Target, ribosomal RNA small subunit methyltransferase G from Hahella chejuensis: MTLVLNQTEQLTSGLKAMGVKLAEVQQAKILRYLELLHKWNKAYNLTAVRDPVLHVSRHILDSLAALPYLKGVQFLDVGAGAGLPGIPLSIALPESHWTLLDSNGKKTRFMDQCRMDMGLPNLRVEHTRIEAFSPDVKFDGIISRAFATIGDMIAGCRDLILSETRIYALKGLYPHDEIEAMPADFEVVEWHKLEVPGCDGERHLLIIARSGNTGGS

Starting design, a 90-residue minibinder: NKKLKELFEEFKEYLYKYLKDSGEGDEEYYEYLEEDFDEYEEAIEDGELDDEDKRKDFLQFLQFILYDLDQNDENYRKMSEVYEEIRDLF

In silico complex, binder last:
């Protein structure tokens, strides 16, 4: 079985298992992304997952696991790396707008190539550090999967976080110490243990907002 | 600092063991890892990680590696412990 056929079967099966419906054109874009990731990873160190058979579960299905919890239309992926989770989510949500930010030029060049090759008009790539980023839009959600800590994410994005803004922190293990160390003006408003087909490890989504945003007294 | 360098060496050692035991490593990937590791080793020796931006880049690099690995592997658990010790130094 060729790599493309294997990944196609994994994607189809995984989407069904997660109850995620994607049109055939969206699924084709995801497979195209995986092709580009595999090709570019030979010269750029874009992922530590060397076996491309695992890329569907570890990258695509992992990214799409957050999909049911996202609210709003304007999103920022900080430290997007190879575009994860931002590229899969932007493909799944064509009516939303995604800004993928990374300070590493190799990462942003790859993400720009993906945007152009796959035709993603709802995706914007920013090659900058978060502290130098001055957007002209307000974000409904700020997502990241590998920030060092939740506190660092909040600190880096503080000027972008409005009362309605949700921070989507993707973590492997439940981050007890990071939650205890959060600034007092922020709180975890939702916590979800994610079920990712083909991944045996733990995955957690924490949704964080400014304290008092939930309609308290 | 000397403690940071020792912890980074431990992280690298456990990663190589993880890749060897899992069969996921190959010569090309080891070469890319060594390039990135050499860059951060020099940054540690030169005191460059006192800079907040470089520190965040380093921690993000280690976290990206960990995020993708099998959490049930013994070497992953050791790497994760070392990562937290590194993070706590900052």
């Amino acid at each position: 079985m060729t790599l493309v056929l294997n990944q196609t079967e994994q994607l189809t099966s995984g989407l069904k298992a997660m109850g995620v419906k994607l049109a055939e054109v969206q699924q084709a874009k995801i497979l195209r992304y995986l092709e580009l990731l595999h090709k570019w990873n030979k010269a750029y160190n874009l992922t530590a997952v060397r076996d491309p058979v695992l890329h569907v579960s570890r990258h695509i299905l992992d990214s799409l696991a957050a999909l049911p919890y996202l609210k709003g239309v304007q999103f920022l992926d900080v430290g997007a790396g190879a575009g994860l989770p931002g590229i899969p989510l932007s493909i799944a949500l064509p009516e939303s707008h995604w800004t993928l930010l990374d300070s590493n030029g190799k990462k942003t060049r790859f993400m720009d190539q993906c945007r152009m090759d796959m035709g993603l008009p709802n995706l914007r790539v920013e090659h900058t550090r978060i502290e130098a980023f001055s957007p002209d839009v307000k974000f409904d959600g700020i997502i990241s999967r590998a920030f060092a800590t939740i506190g660092d994410m909040i600190a880096g994005c503080r000027d972008l976080i409005l009362s309605e803004t949700r921070i989507y922190a993707l973590k492997g293990l439940y981050p007890h110490d990071e939650i205890e160390a959060m600034p007092a003006d922020f709180e975890v408003v939702e916590w979800h243990k994610l079920e990712v087909p083909g991944c045996d490890g733990e995955r957690h989504l924490l949704i964080i907002a400014r304290s008092g945003n939930t309609g308290g007294s | 600092n000397k403690k940071l360098k020792e912890l980074f060496e431990e992280f690298k050692e456990y990663l190589y063991k993880y890749l060897k035991d899992s069969g996921e490593g190959d010569e090309e990937y080891y070469e890319y890892l060594e390039e990135d590791f050499d860059e951060y080793e020099e940054a540690i020796e030169d005191g460059e990680l006192d800079d907040e931006d470089k520190r965040k880049d380093f921690l993000q690099f280690l976290q990206f590696i960990l995020y993708d690995l099998d959490q049930n592997d013994e070497n992953y658990r050791k790497m994760s412990e070392v990562y937290e010790e590194i993070r706590d130094l900052f």

The site is rich in loops and charged side chains. It takes in the target's stretch from Lys42 to Arg50, Arg58 and Asp62 on a helix, Arg129, a loop from Arg145 to Thr149, and a patch around Leu173 and Arg203. The binder meets it with its second, third and fourth helices and the loop after the third. All structures and binding outcomes here come from modeling, and none has been measured.

Q: What does D68S/Y76A do to the starting design, our first baseline?

A: Predicted affinity decreases sharply, and no reliable pose emerges. In the baseline, the binder's loop residue Asp68 forms a salt bridge with target Arg145, rests on Val49 and makes a backbone hydrogen bond to Arg58. Binder Tyr76 only grazes target Leu173. Serine cannot supply the salt bridge, a plausible cause, though the two replacements are not separated.

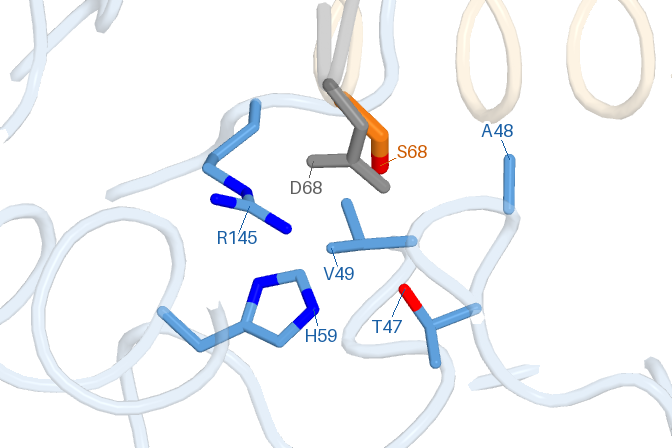
D68S near target Val49, His59 and Arg145, with the old side chain gray, the new one orange and target residues blue. Dashes in these pictures mark polar contacts in a single prediction; the description keeps to bonds found in a majority of the models.

Q: How does I65V/Y67R/D68S/Y83F fare?

A: It is predicted to be severely damaging, with no trustworthy pose. Binder Ile65 has no steady contact, but Tyr67 hydrogen-bonds to target Asp62 and Arg203 and lies against Arg145 and Lys171. Arginine there would add positive charge among basic residues just as the binder's Asp68 is removed. Binder Tyr83 also loses the hydroxyl that can bond to the target's Ala148 backbone. The blame cannot be apportioned. The baseline stays.

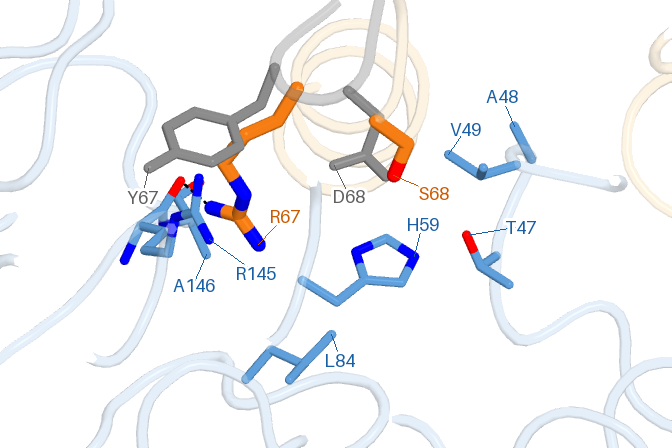
Y67R and D68S with target Val49, His59, Arg145 and Ala146.

Q: What about a larger loop residue, N72Y?

A: The replacement is predicted to be neutral. Binder Asn72 brushes target Asp200, and tyrosine merely extends that light touch to Gly201 and Glu202, so the ring seems to find nowhere to settle. Elsewhere, binder Tyr83 loses its hydrogen bond. The baseline is unchanged.

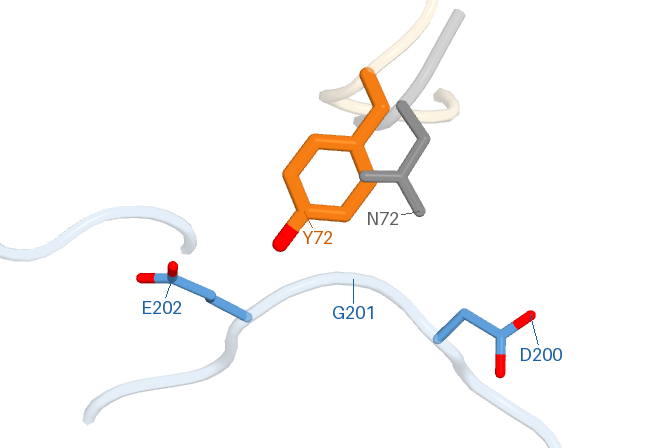
N72Y beside target Asp200, Gly201 and Glu202.

Q: What happens with Y67T?

A: It is predicted to be tolerated, without displacing the baseline. Threonine gives up the tyrosine's hydrogen bonds and keeps only the packing on target Arg145. The pose shifts, and binder Glu24, Lys56 and Gln60 pick up contacts with target Arg58, Glu131 and Ser103, respectively, which may offset the loss.

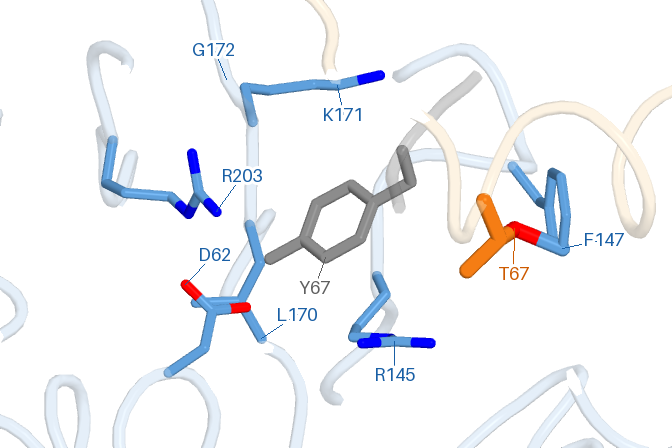
Y67T among target Asp62, Arg145, Lys171 and Arg203.

Q: And Y29Q, on the second helix?

A: Predicted affinity holds steady, so the baseline stands. Binder Tyr29 leans on target Ala48 and Arg50, while glutamine retains only Arg50. The salt bridge from binder Glu24 to target Arg58 appears here too. The aromatic ring looks dispensable.

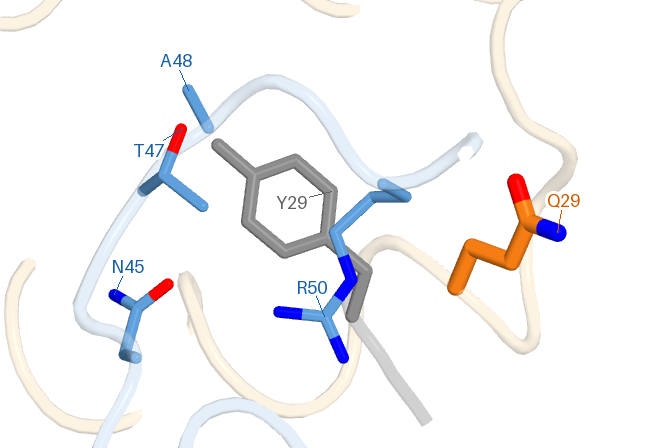
Y29Q next to target Ala48 and Arg50.

Q: Where does E28L/N72D lead?

A: It is expected to reduce affinity greatly, and the model cannot place the binder with confidence. Binder Glu28 and Asn72 only skim target Lys42 and Asp200, so lost contacts explain little. Removing an acid near the lysine, or adding one near the aspartate, could be unfavorable. Neither replacement is kept.

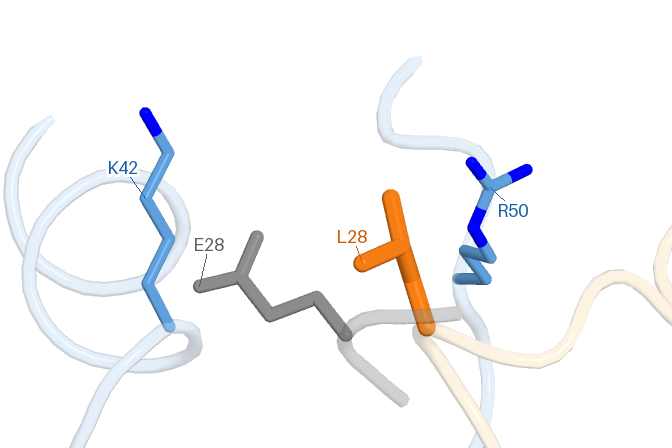
E28L with target Lys42 and Arg50.

Q: What does Y67N do?

A: This replacement is predicted to be strongly deleterious, leaving no dependable pose, and is dropped. Asparagine is probably too short to reproduce the binder tyrosine's bonds to target Asp62 and Arg203. Yet threonine is short too and is tolerated, so size is not the whole story. Its methyl group may preserve packing on target Arg145 that the more polar asparagine cannot.

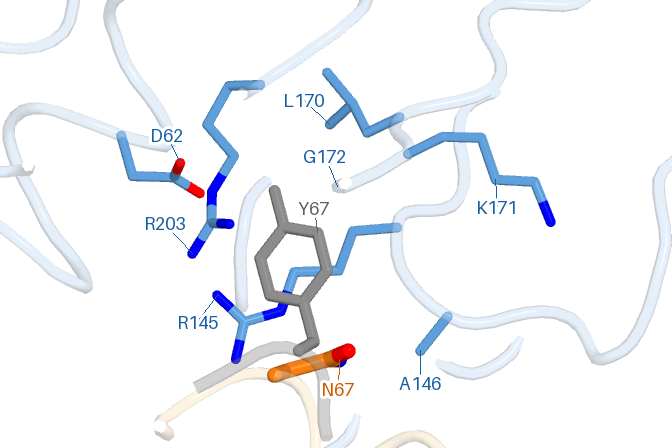
Y67N, laid onto the baseline's pose, among target Asp62, Arg145, Lys171 and Arg203.

Q: How do the two valines of L69V/Q71V fare?

A: Predicted affinity falls steeply, and no convincing pose is found. Binder Leu69 hardly meets target Arg58, but Gln71 nestles against Leu173, Gly201 and Glu202 and hydrogen-bonds to the Glu202 backbone. Valine's side chain cannot make that bond, and two branched residues may also distort the loop. The baseline remains.

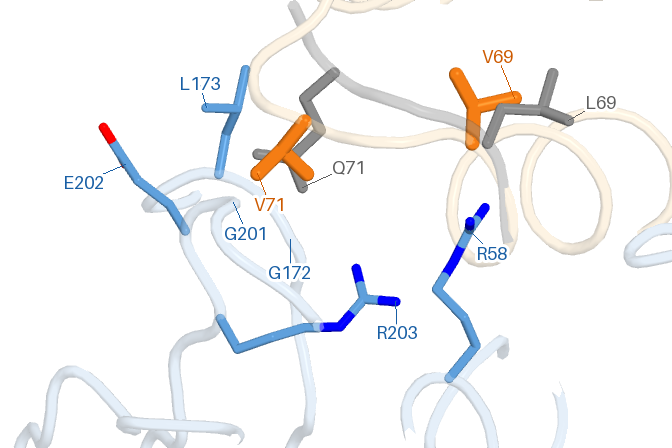
Q71V and L69V with target Arg58, Leu173, Gly201 and Glu202.

Q: What is the effect of D53G/N72S?

A: The pair is predicted to be neutral and is not adopted. Neither new residue touches the target steadily. Binder Asp53 forms a salt bridge with target Arg129 but also sits near the like-charged Glu131, so removing it may cancel an attraction and a repulsion together.

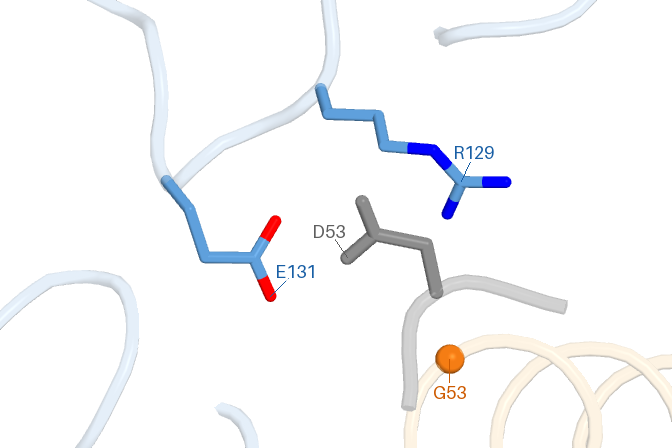
D53G near target Arg129 and Glu131.

Q: What about D53S?

A: Predicted affinity is again essentially unchanged, as is the baseline. The binder's serine trades the salt bridge for a hydrogen bond to target Arg129, further suggesting that this position needs no charge.

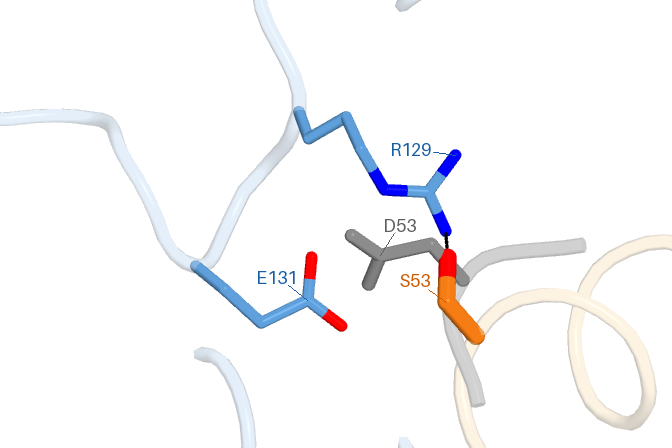
D53S beside target Arg129 and Glu131.

Q: What comes of L59S, on the third helix?

A: It is predicted to be tolerated, though not carried forward. Binder Leu59 packs against target Ala148, which serine scarcely reaches. Binder Asp53 also loses its bridge to target Arg129, while Glu24 gains one to target Arg58. The leucine's contact appears to be a modest one.

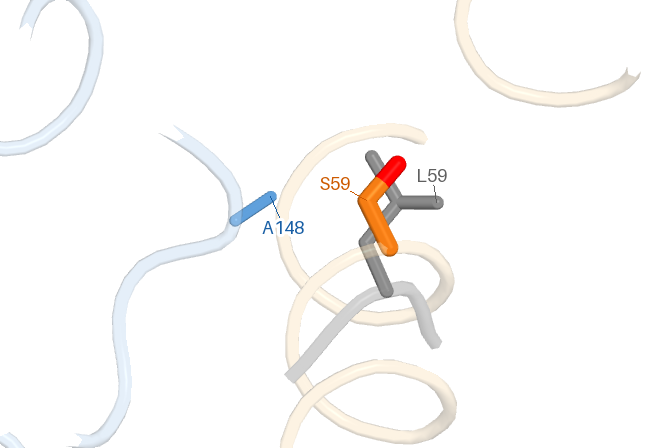
L59S facing target Ala148.

Q: What does shortening a side chain with Q71N do?

A: Predicted affinity increases substantially, and this design becomes the baseline. The binder's asparagine keeps glutamine's packing on target Leu173, Gly201 and Glu202, along with the backbone bond. The differences lie elsewhere: binder Phe64 now meets target Leu46, Tyr67 reaches target Leu170, and Glu24 pairs with target Arg58, although Tyr83 loses its hydrogen bond. The same amide on a shorter arm may let the binder sit more snugly.

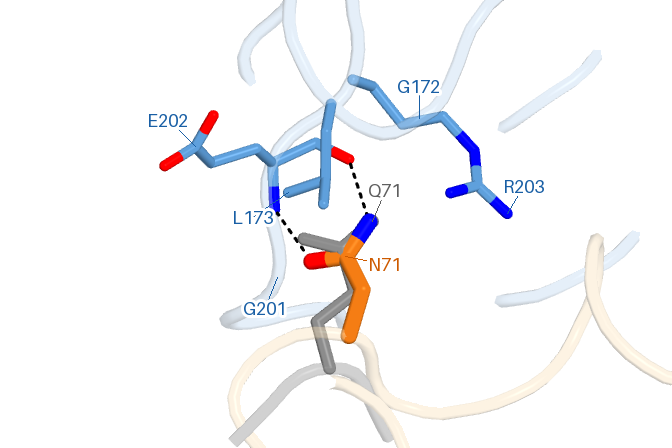
Q71N against target Leu173, Gly201 and Glu202.

Q: How does E24D/Y32G/L59F/Y67E compare with this baseline?

A: It is expected to reduce affinity heavily and is set aside. Binder Asp24 loses the bridge to target Arg58, Gly32 lacks the tyrosine's bond to the target's Lys42 backbone, and Phe59 no longer holds target Ala148. Binder Glu67 gains a salt bridge with target Arg145 but gives up Asp62, Leu170, Lys171 and Arg203. The new charge pair apparently cannot cover the combined losses.

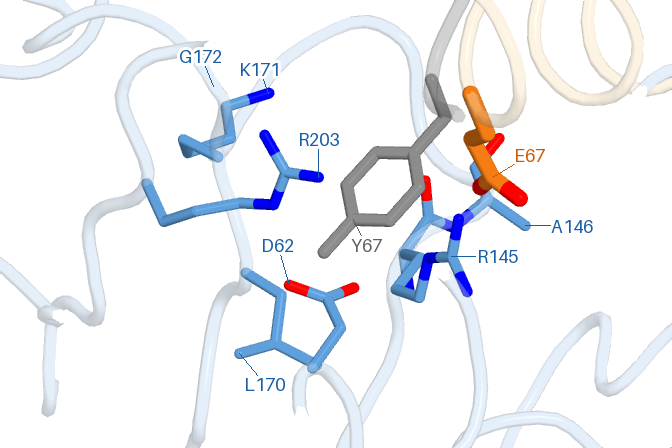
Y67E among target Asp62, Arg145, Ala146 and Arg203.

Q: What happens with Y18E/N71M?

A: The pair is predicted to be highly damaging, with no credible pose, so the baseline holds. Binder Tyr18 has only a glancing contact with target Arg58. Methionine at 71, like valine, lacks an amide to bond with the target's Glu202 backbone. That fits a need for an amide, though both variants come with a second replacement.

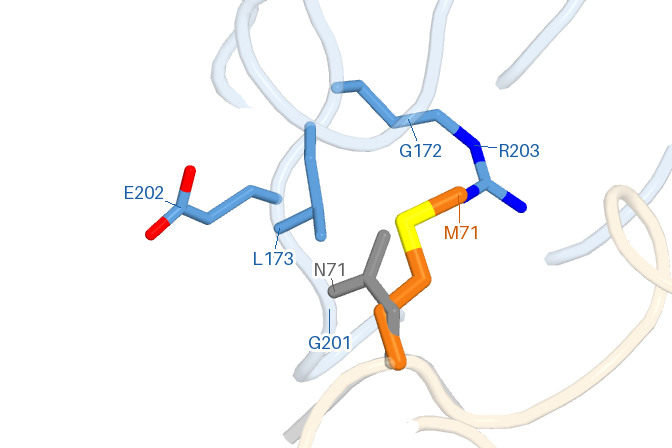
N71M with target Leu173, Gly201 and Glu202.

Q: What does Q63M/S80Y bring?

A: It is predicted to be beneficial and becomes the new baseline. Binder Met63 only brushes target Arg145 and Ala146, as glutamine does. On the fourth helix, Tyr80 packs against target Leu173, which serine hardly reaches, and Tyr83 regains its bond to the target's Ala148 backbone. Covering the hydrophobic leucine with a ring is an attractive explanation, but neither replacement is tested alone.

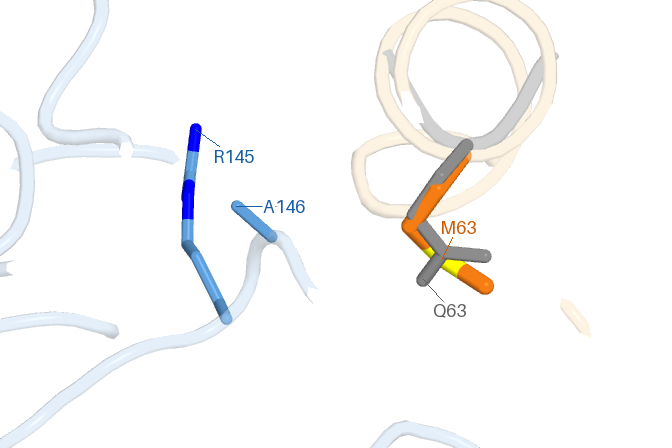
Q63M near target Arg145 and Ala146.

Q: How does Y18R/E24R/D68Q/D70P fare?

A: Predicted affinity decreases by a wide margin, and the baseline is retained. Binder Gln68 turns to target Thr47 and Ala48, abandoning the Arg145 salt bridge. Binder Arg24 touches target Leu54 instead of pairing with Arg58, Pro70 rests on target Arg58, and Arg18 has no steady partner. Removing three acids and adding two arginines probably suits this basic surface poorly.

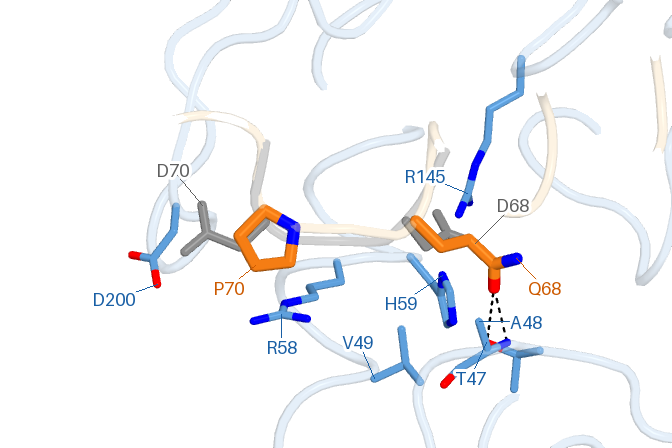
D68Q and D70P with target Thr47, Ala48, Arg58 and Arg145.

Q: What does D53G do on its own?

A: It is predicted to be neutral, leaving the baseline in place. The binder's glycine barely meets target Arg129, losing the salt bridge but also the proximity of like charges at Glu131. This agrees with the earlier replacements here.

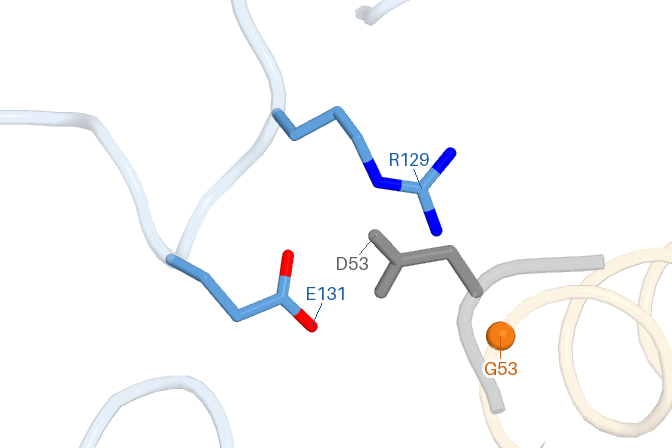
D53G alongside target Arg129 and Glu131.

Q: And D53G/Q60M/Y83F/F90L?

A: This design is expected to enhance affinity and takes over as the baseline. Binder Met60 packs on target Ala146, which glutamine only grazes. Binder Phe83 sheds a hydrogen bond but still covers target Ala148, Gly53 keeps a backbone bond to target Arg129, and position 90 stays out of contact. Since D53G alone is neutral, the gain probably involves the others, perhaps through nonpolar packing on the target's alanines.

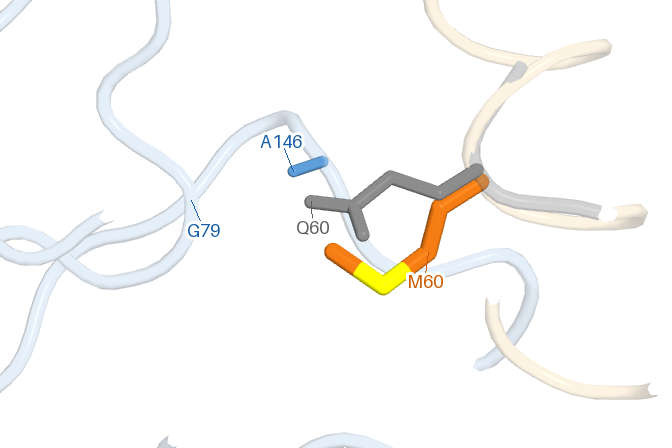
Q60M near target Gly79 and Ala146.

That design is the best overall. It carries D53G/Q60M/Q63M/Q71N/S80Y/Y83F/F90L, has a confidently modeled interface, and is predicted to bind far more strongly than the start.

Final design: NKKLKELFEEFKEYLYKYLKDSGEGDEEYYEYLEEDFDEYEEAIEDGELDDEGKRKDFLMFLMFILYDLDNNDENYRKMYEVFEEIRDLL

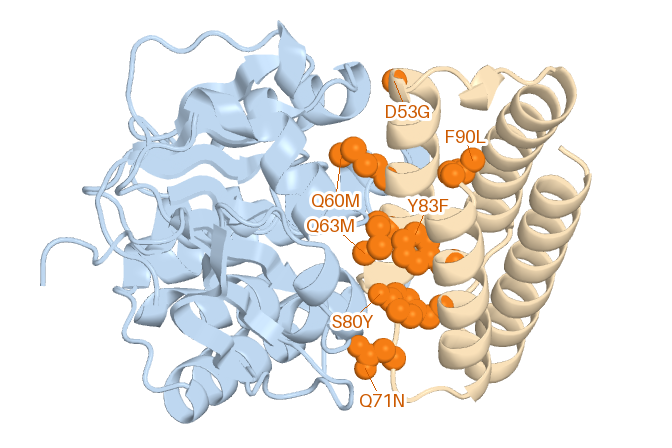
The final complex, with the target pale blue, the binder pale orange and side chains that differ from the start as orange spheres.

For this target, the predictions favor an interface centered on binder positions 67, 68 and 71. Asparagine at 71, bonded to the target's Glu202 backbone, gives the only gain traced to a single replacement. Aspartate at 68 pairs with target Arg145, and every design that removes it fares much worse, though always with other changes. Tyrosine at 67 spans target Asp62, Arg145 and Arg203, with threonine tolerated and asparagine not.

Around that center, the predictions favor designs with methionines at 60 and 63 and phenylalanine at 83 over target Ala146 and Ala148, and tyrosine at 80 on target Leu173. Binder positions 29, 53, 59 and 72 each accept some change. The predictions argue against nonpolar residues at 71, and against stripping acids from, or adding arginines to, the face that meets the target's Arg50, Arg58 and Arg145.